Our starting design was a nanobody that met its target, a putative pterin-4-alpha-carbinolamine dehydratase from Actinomycetes, with its CDR loops and one framework face. All structures and binding effects here were computed rather than measured, and they may be mistaken.

Target sequence: MSLRTPLTSESVTERLGDTGWSGDTAEISRTYAVEYDTAIRIVAEVGVAAIELEHRPDIDIRWDRLRFAMTTHTAGDVVTELDFALAERINEIARRHGAQAVS

Starting nanobody: QVQLQESGGGLVEAGGSLRLSCLGSGLFSRVFLVGWFRQAPGKEREFVASIWRGSPVTNYADSVKGRFTISRDNAKNTVYLQMSSLKPEDTAVYYCAGAARGESDVWGQGTQVTVSS

Backbone model:
Amino acid sequence: MSLRTPLTSESVTERLGDTGWSGDTAEISRTYAVEYDTAIRIVAEVGVAAIELEHRPDIDIRWDRLRFAMTTHTAGDVVTELDFALAERINEIARRHGAQAVS
Amino acid sequence: QVQLQESGGGLVEAGGSLRLSCLGSGLFSRVFLVGWFRQAPGKEREFVASIWRGSPVTNYADSVKGRFTISRDNAKNTVYLQMSSLKPEDTAVYYCAGAARGESDVWGQGTQVTVSS
Repeated sequence: MSLRTPLTSESVTERLGDTGWSGDTAEISRTYAVEYDTAIRIVAEVGVAAIELEHRPDIDIRWDRLRFAMTTHTAGDVVTELDFALAERINEIARRHGAQAVS
Repeated sequence: QVQLQESGGGLVEAGGSLRLSCLGSGLFSRVFLVGWFRQAPGKEREFVASIWRGSPVTNYADSVKGRFTISRDNAKNTVYLQMSSLKPEDTAVYYCAGAARGESDVWGQGTQVTVSS
């Protein structure tokens, strides 16, 4: 087992509750209501973290919505501890920029 | 190459405390996330806690929340696991693991923690 080992459905459910993220064993995601300029600043910080991890979320900016989604492709397109480590980092970054989660 | 070495394990009575250390050497500056895992006899290795080296952000397994604290000292290339209110079910070999840029995960050799009742 490692930081890149697939998580069980029970573990994912628990960690979704702890982090405030949504999803299942295949993918986790969160969407924020945030104005465009702030979304760009959030994405810049998240991008640095993703590069450090070599673990990149899907990122969508659409008007006043910013969505992150991720899975671990090298583990067979399943959620791992690495995904939740990034999720908590995104939570911290978004909080500092005042973004409000809407899902 | 990155190398990790755990220390601080031992025998402790239920309700007691231990502090584990994970010392990184070699190219440890390339490690961005350090985690603790444990494996009890006859069970699969399970996640305990993790911490980013460049951020105070941490994660914990539900079974250890409120009892265990992960921390780091980047100047010493060391990550700690402070374990409190220990229970017999915490008995396991504890491993630290590091995720490094461009590499597979790195593991330490493990340190035994035994909690007696």

Residues are numbered sequentially along each chain, without an antibody numbering scheme. The binder's W52 lay against the target's helical residues A49, L53, A85, L86 and R89, while binder L33 touched target L3 and A85. The framework's F37 and W107 met the target's N-terminus, and CDR3 formed salt bridges with target R4 and E54. This design was our first lead.

## Candidate 1: S55G

We began in CDR2, where binder S55 rested against target R89. Removing its side chain was predicted to be neutral. Glycine kept no lasting contact with the target, which suggested that the serine had contributed little.

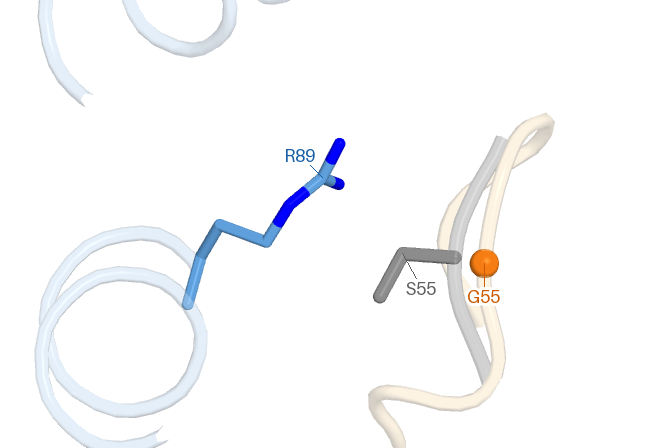
S55G beside target R89, with the old side chain in gray, the new residue in orange and target residues in blue, as in all the close-ups. These views use one predicted model apiece and draw its polar contacts as dashes; only those that persist from model to model count as bonds in the text.

## Candidate 2: D105Y

In CDR3, binder D105 hydrogen-bonded to target S2 and the L3 backbone and formed a salt bridge with R4. Tyrosine here was predicted to weaken binding. The complex could not be modelled reliably, but exchanging a compact, charged anchor for a neutral ring was a plausible cause.

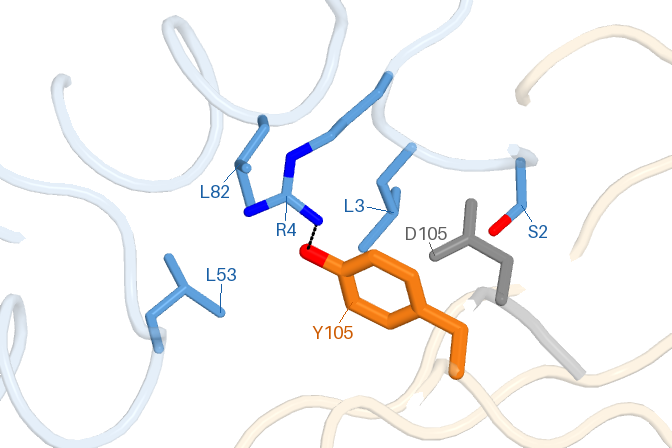
D105Y with target S2, L3, R4, L53 and L82.

## Candidate 3: S55R

Next, arginine replaced the binder serine that leaned on target R89. This candidate underperformed in silico. Its placement was uncertain, so we could only suspect that a long, positive side chain was unwelcome beside another arginine.

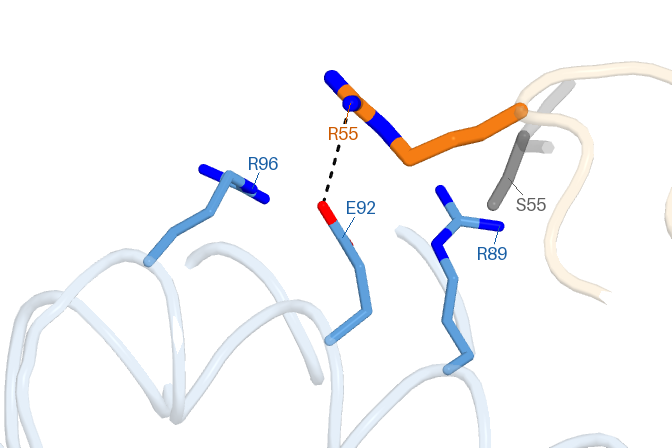
S55R with target R89, E92 and R96.

## Candidate 4: A100S

Binder A100, in CDR3, only grazed target R4. With serine there, predicted affinity stayed about level. A hydrogen bond to R4 appeared, but it came from the binder's backbone, and the added hydroxyl seemed to offer little.

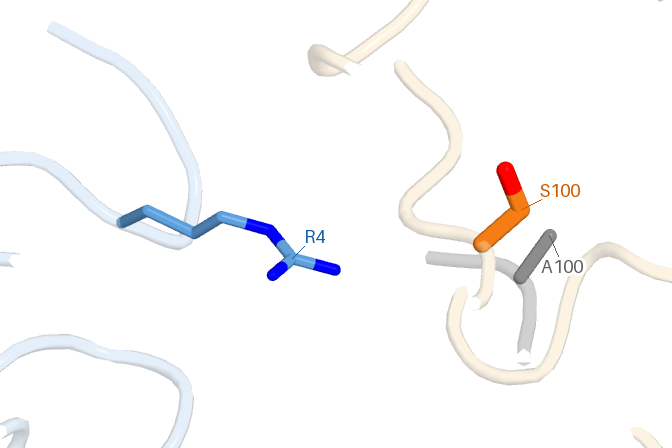
A100S near target R4.

## Candidate 5: S104N

Nearby, binder S104 also made only glancing contact with target R4. Asparagine was computed to make no real difference. It remained just as peripheral, and the starting design was still the current lead.

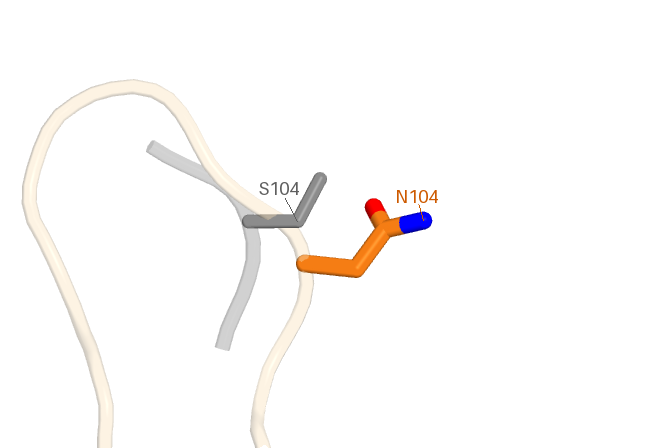
S104N, with no target residue near enough to draw.

## Candidate 6: G54S+E103D

Two binder positions changed together: G54 in CDR2, which brushed target R89, and E103 in CDR3, which brushed target R4. The pair was predicted to strengthen binding and became the current lead.

Binder S54 now hydrogen-bonded to target E52, and D103 formed a salt bridge with R4, despite sitting near the like charge of target E54. Binder A99 also gained contact with target L3 and the A100 backbone bonded to R4, while D105 lost its bond to the L3 backbone. The shorter acid may have met R4 more neatly, but neither mutation was tested alone, so the credit was shared.

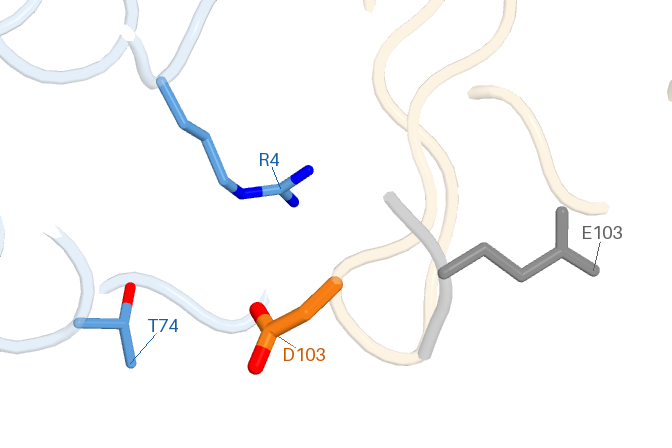
E103D with target R4 and T74, the old binder overlaid on the new pose.

## Candidate 7: R101K

In CDR3, binder R101 lay along target E54 and formed a salt bridge with it. The swap to lysine was predicted to be neutral. Lysine kept the contact without the bridge, hinting that this charge pair mattered little.

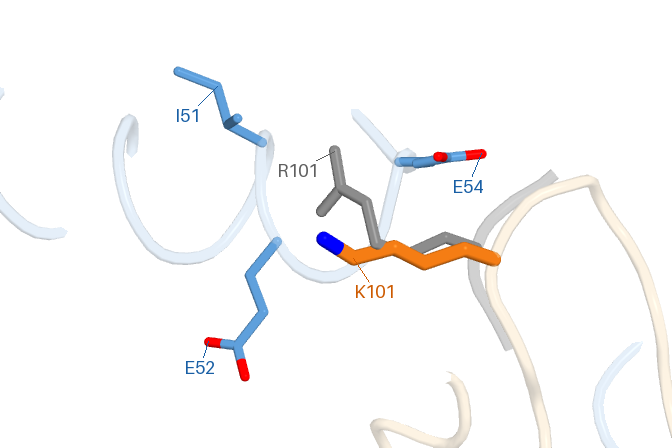
R101K with target I51, E52 and E54.

## Candidate 8: L33K

Binder L33, in CDR1, nestled against target L3 and A85. On changing it to lysine, predicted affinity decreased sharply. No dependable pose emerged. The likely problem was placing a charge on a hydrophobic patch, where it would lose its surrounding water with little compensation.

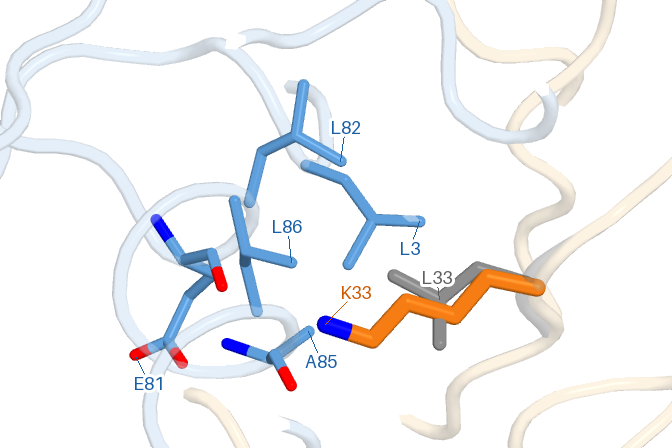
L33K overlaid on the earlier design's pose, with target L3, E81, L82, A85 and L86.

## Candidate 9: F32P

One position earlier, binder F32 contacted target E52 in the current lead. Proline here was computed to be strongly favorable, and we carried it forward.

P32 touched both E52 and L53 of the target. Elsewhere, binder F47 and N59 lost their contacts with target R15, and R45 lost its contact with M1. These changes hardly accounted for so large a gain. Proline restricts the backbone, so it may have held CDR1 in a suitable shape, or its smaller ring may simply have fitted better.

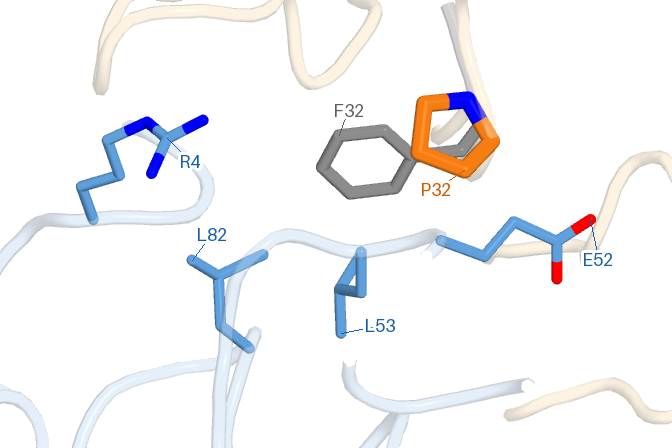
F32P with target R4, E52, L53 and L82.

## Candidate 10: R101K

The lysine mutation returned, now alongside P32, with binder R101 still bridging to target E54. Predicted affinity was essentially unchanged. As before, lysine stayed against E54 and gave up the salt bridge at no apparent cost.

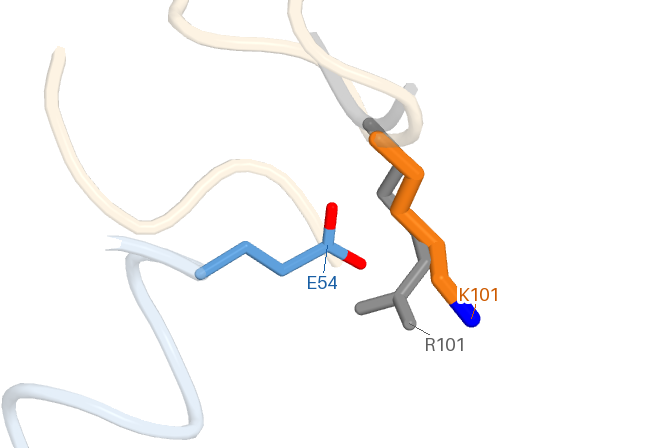
R101K beside target E54.

## Candidate 11: S54Q

Binder S54, which hydrogen-bonded to target E52, was lengthened to glutamine. The candidate performed much like the current lead in silico. Glutamine only skimmed target E52 and R89, so the serine's hydrogen bond appeared dispensable in this setting.

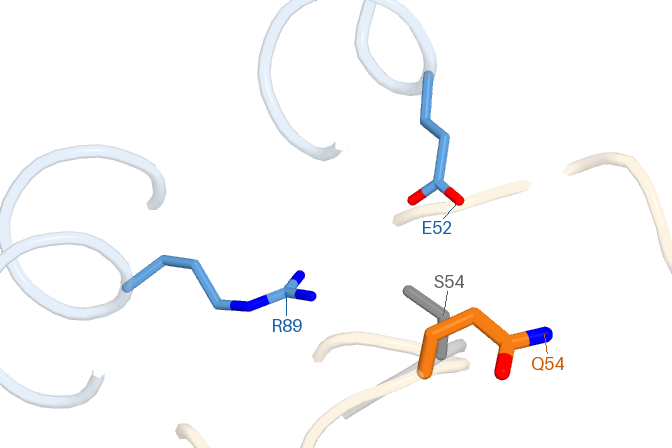
S54Q with target E52 and R89.

## Candidate 12: R101N+D103Y

This pair replaced two charged binder residues: R101, bridged to target E54, and D103, which bridged to target R4 and touched T74. Together they were predicted to be neutral, and the current lead stayed.

Both bridges disappeared, but Y103 kept contact with T74, and the backbones of binder N101 and G102 bonded to R4. Binder A100 lost its bond to R4, and D105 traded its bond to target S2 for contact with L3. The loop seemed able to compensate by rearranging its hydrogen bonds.

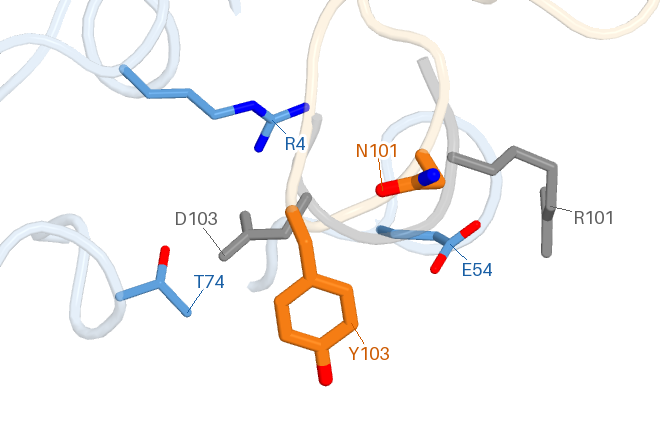
R101N+D103Y with target R4, E54 and T74.

## Candidate 13: D105N

Binder D105 now hydrogen-bonded to target S2 and lay against R4 in a salt bridge. Asparagine, nearly the same shape but uncharged, was predicted to be highly deleterious.

N105 kept the bond to S2 but let go of R4, and binder D103 lost its bridge to R4 too. Framework contacts also shifted, with binder R45 and W107 gaining contacts at target M1 and F37 leaving S2. Taken with D105Y, this pointed to the negative charge as the important feature at position 105.

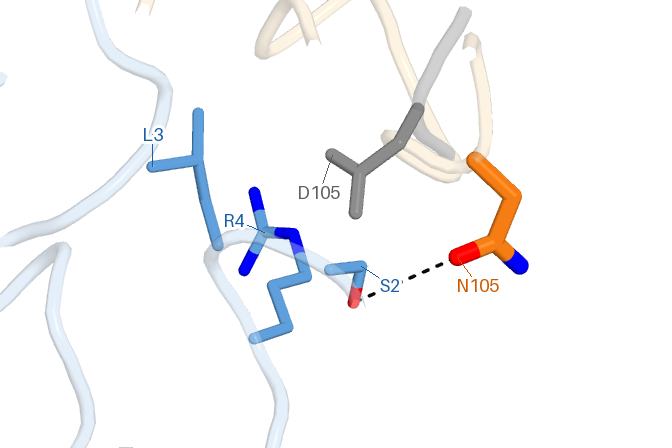
D105N with target S2, L3 and R4.

## Candidate 14: R101Y

Tyrosine was then tried in place of binder R101, the salt-bridge partner of target E54. Predicted affinity decreased. The ring scarcely reached E54, and the neighboring binder G102 lost its backbone hydrogen bond to that residue. Because other variants had shed the bridge harmlessly, a disturbed loop was a likelier cause than the missing charge.

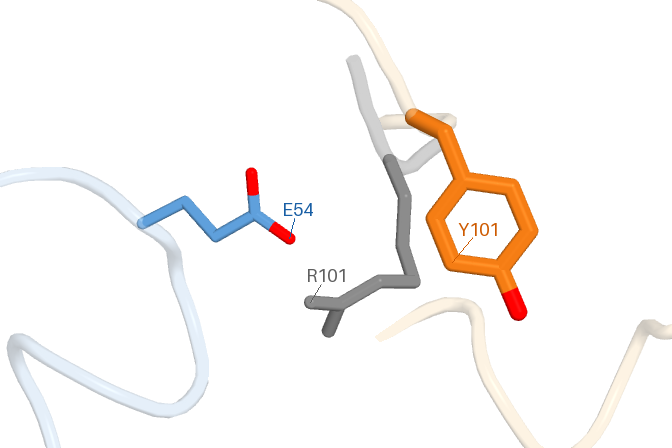
R101Y beside target E54.

## Candidate 15: A100L

Binder A100, whose backbone bonded to target R4, was enlarged to leucine. This candidate outperformed the current lead in silico and took its place.

The backbone bond remained, and the leucine side chain found no new target partner. Binder R45 gained a hydrogen bond to the target's M1 backbone, while D105 lost its bond to S2. The contacts offered no clear explanation, although leucine might have steadied CDR3 from within the nanobody.

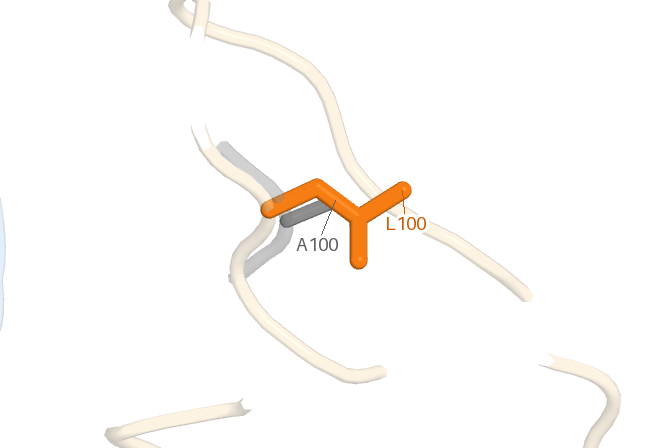
A100L, with no target residue close enough to show.

## Candidate 16: D103W+S104W

Binder D103 bridged to target R4 and hydrogen-bonded to T74, while the S104 backbone bonded to R4. Making both tryptophan was computed to be very unfavorable.

Neither ring held a stable target contact. The nanobody shifted, and its F37 came away from target M1, S2 and L3. Two adjacent bulky residues were probably too much for this loop, though we could not separate their effects.

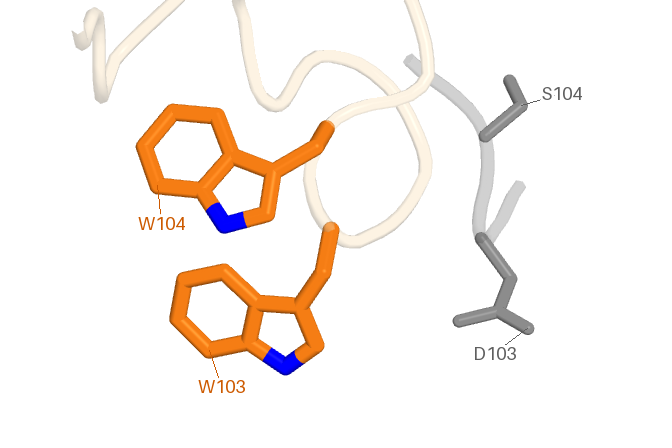
D103W+S104W, with the old binder overlaid on the new pose and no target residue within drawing range.

## Candidate 17: A99R

Binder A99, in CDR3, sat lightly against target L3, R4 and L53. Arginine there was predicted to weaken binding substantially.

It did make contacts, touching target L3 and L82 and hydrogen-bonding to the backbones of L53 and E54. However, binder L100 lost its bond to R4, and the F37 and R45 interactions with M1 were disturbed. Fitting a large, charged group among leucines, close to the positive R4, probably cost more than the new contacts returned.

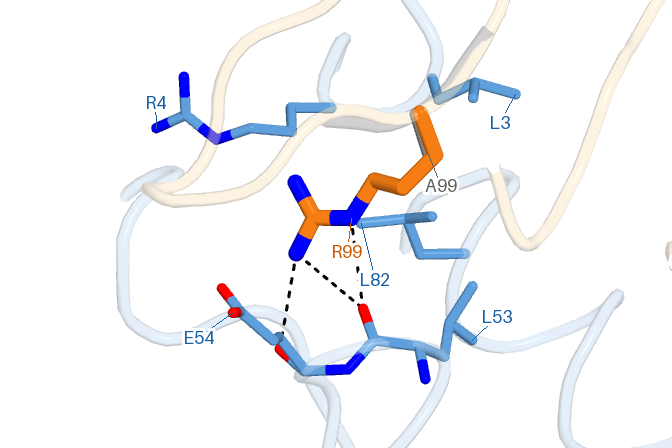
A99R with target L3, R4, L53, E54 and L82.

## Candidate 18: S55Y+D105G

Here binder S55, against target R89, changed together with D105, which was bridged to target R4. The combination underperformed by a wide margin in silico.

Y55 contacted target A49 and R89 and hydrogen-bonded to E52, while binder S54 lost its bonds to E52 and R89. G105 was left only marginally near target S2 and R4. The missing aspartate was the natural suspect, given the earlier results at 105, but the tyrosine could also have contributed.

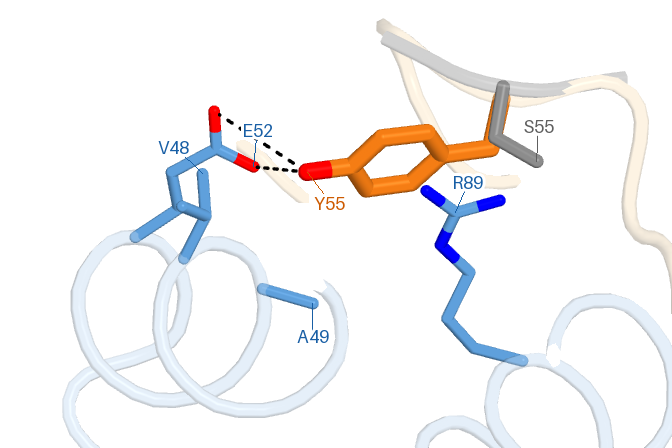
S55Y with target V48, A49, E52 and R89.

## The resulting design

The best design overall was candidate 15, carrying F32P+G54S+A100L+E103D. It far outperformed the starting nanobody in silico, and its interface was modelled with confidence.

Final sequence: QVQLQESGGGLVEAGGSLRLSCLGSGLFSRVPLVGWFRQAPGKEREFVASIWRSSPVTNYADSVKGRFTISRDNAKNTVYLQMSSLKPEDTAVYYCAGALRGDSDVWGQGTQVTVSS

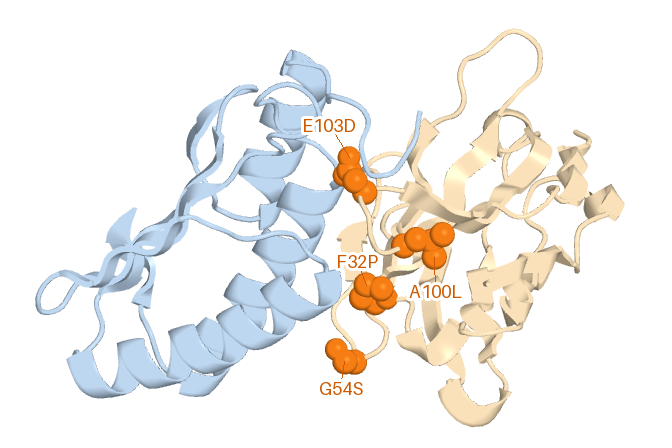
The whole final complex, with the target in pale blue, the binder in pale orange and the side chains that differ from the start as orange spheres.

## What the predictions favored

The predictions favored nonpolar side chains against the target's L3, L53 and A85. The binder supplied leucine at 33, proline at 32 and a small alanine at 99. Binder W52 covered the neighboring helical surface and F37 met the target's N-terminus, although neither was varied.

At target R4, the predictions favored a negative charge on binder position 105, since every candidate lacking that aspartate fared worse. Binder D103 and the CDR3 backbone added further bonds to R4, and leucine was preferred at 100, perhaps for the loop's shape. Binder positions 54, 101 and 103 were more forgiving, and their hydrogen bonds or salt bridges could be lost in some settings.

The choices to avoid were long, positive side chains at binder 33, 55 or 99, tyrosine at 101, paired tryptophans at 103 and 104, and loss of the charge at 105. In these models, the target wanted its hydrophobic patch covered by nonpolar residues and its R4 held by an acidic CDR3.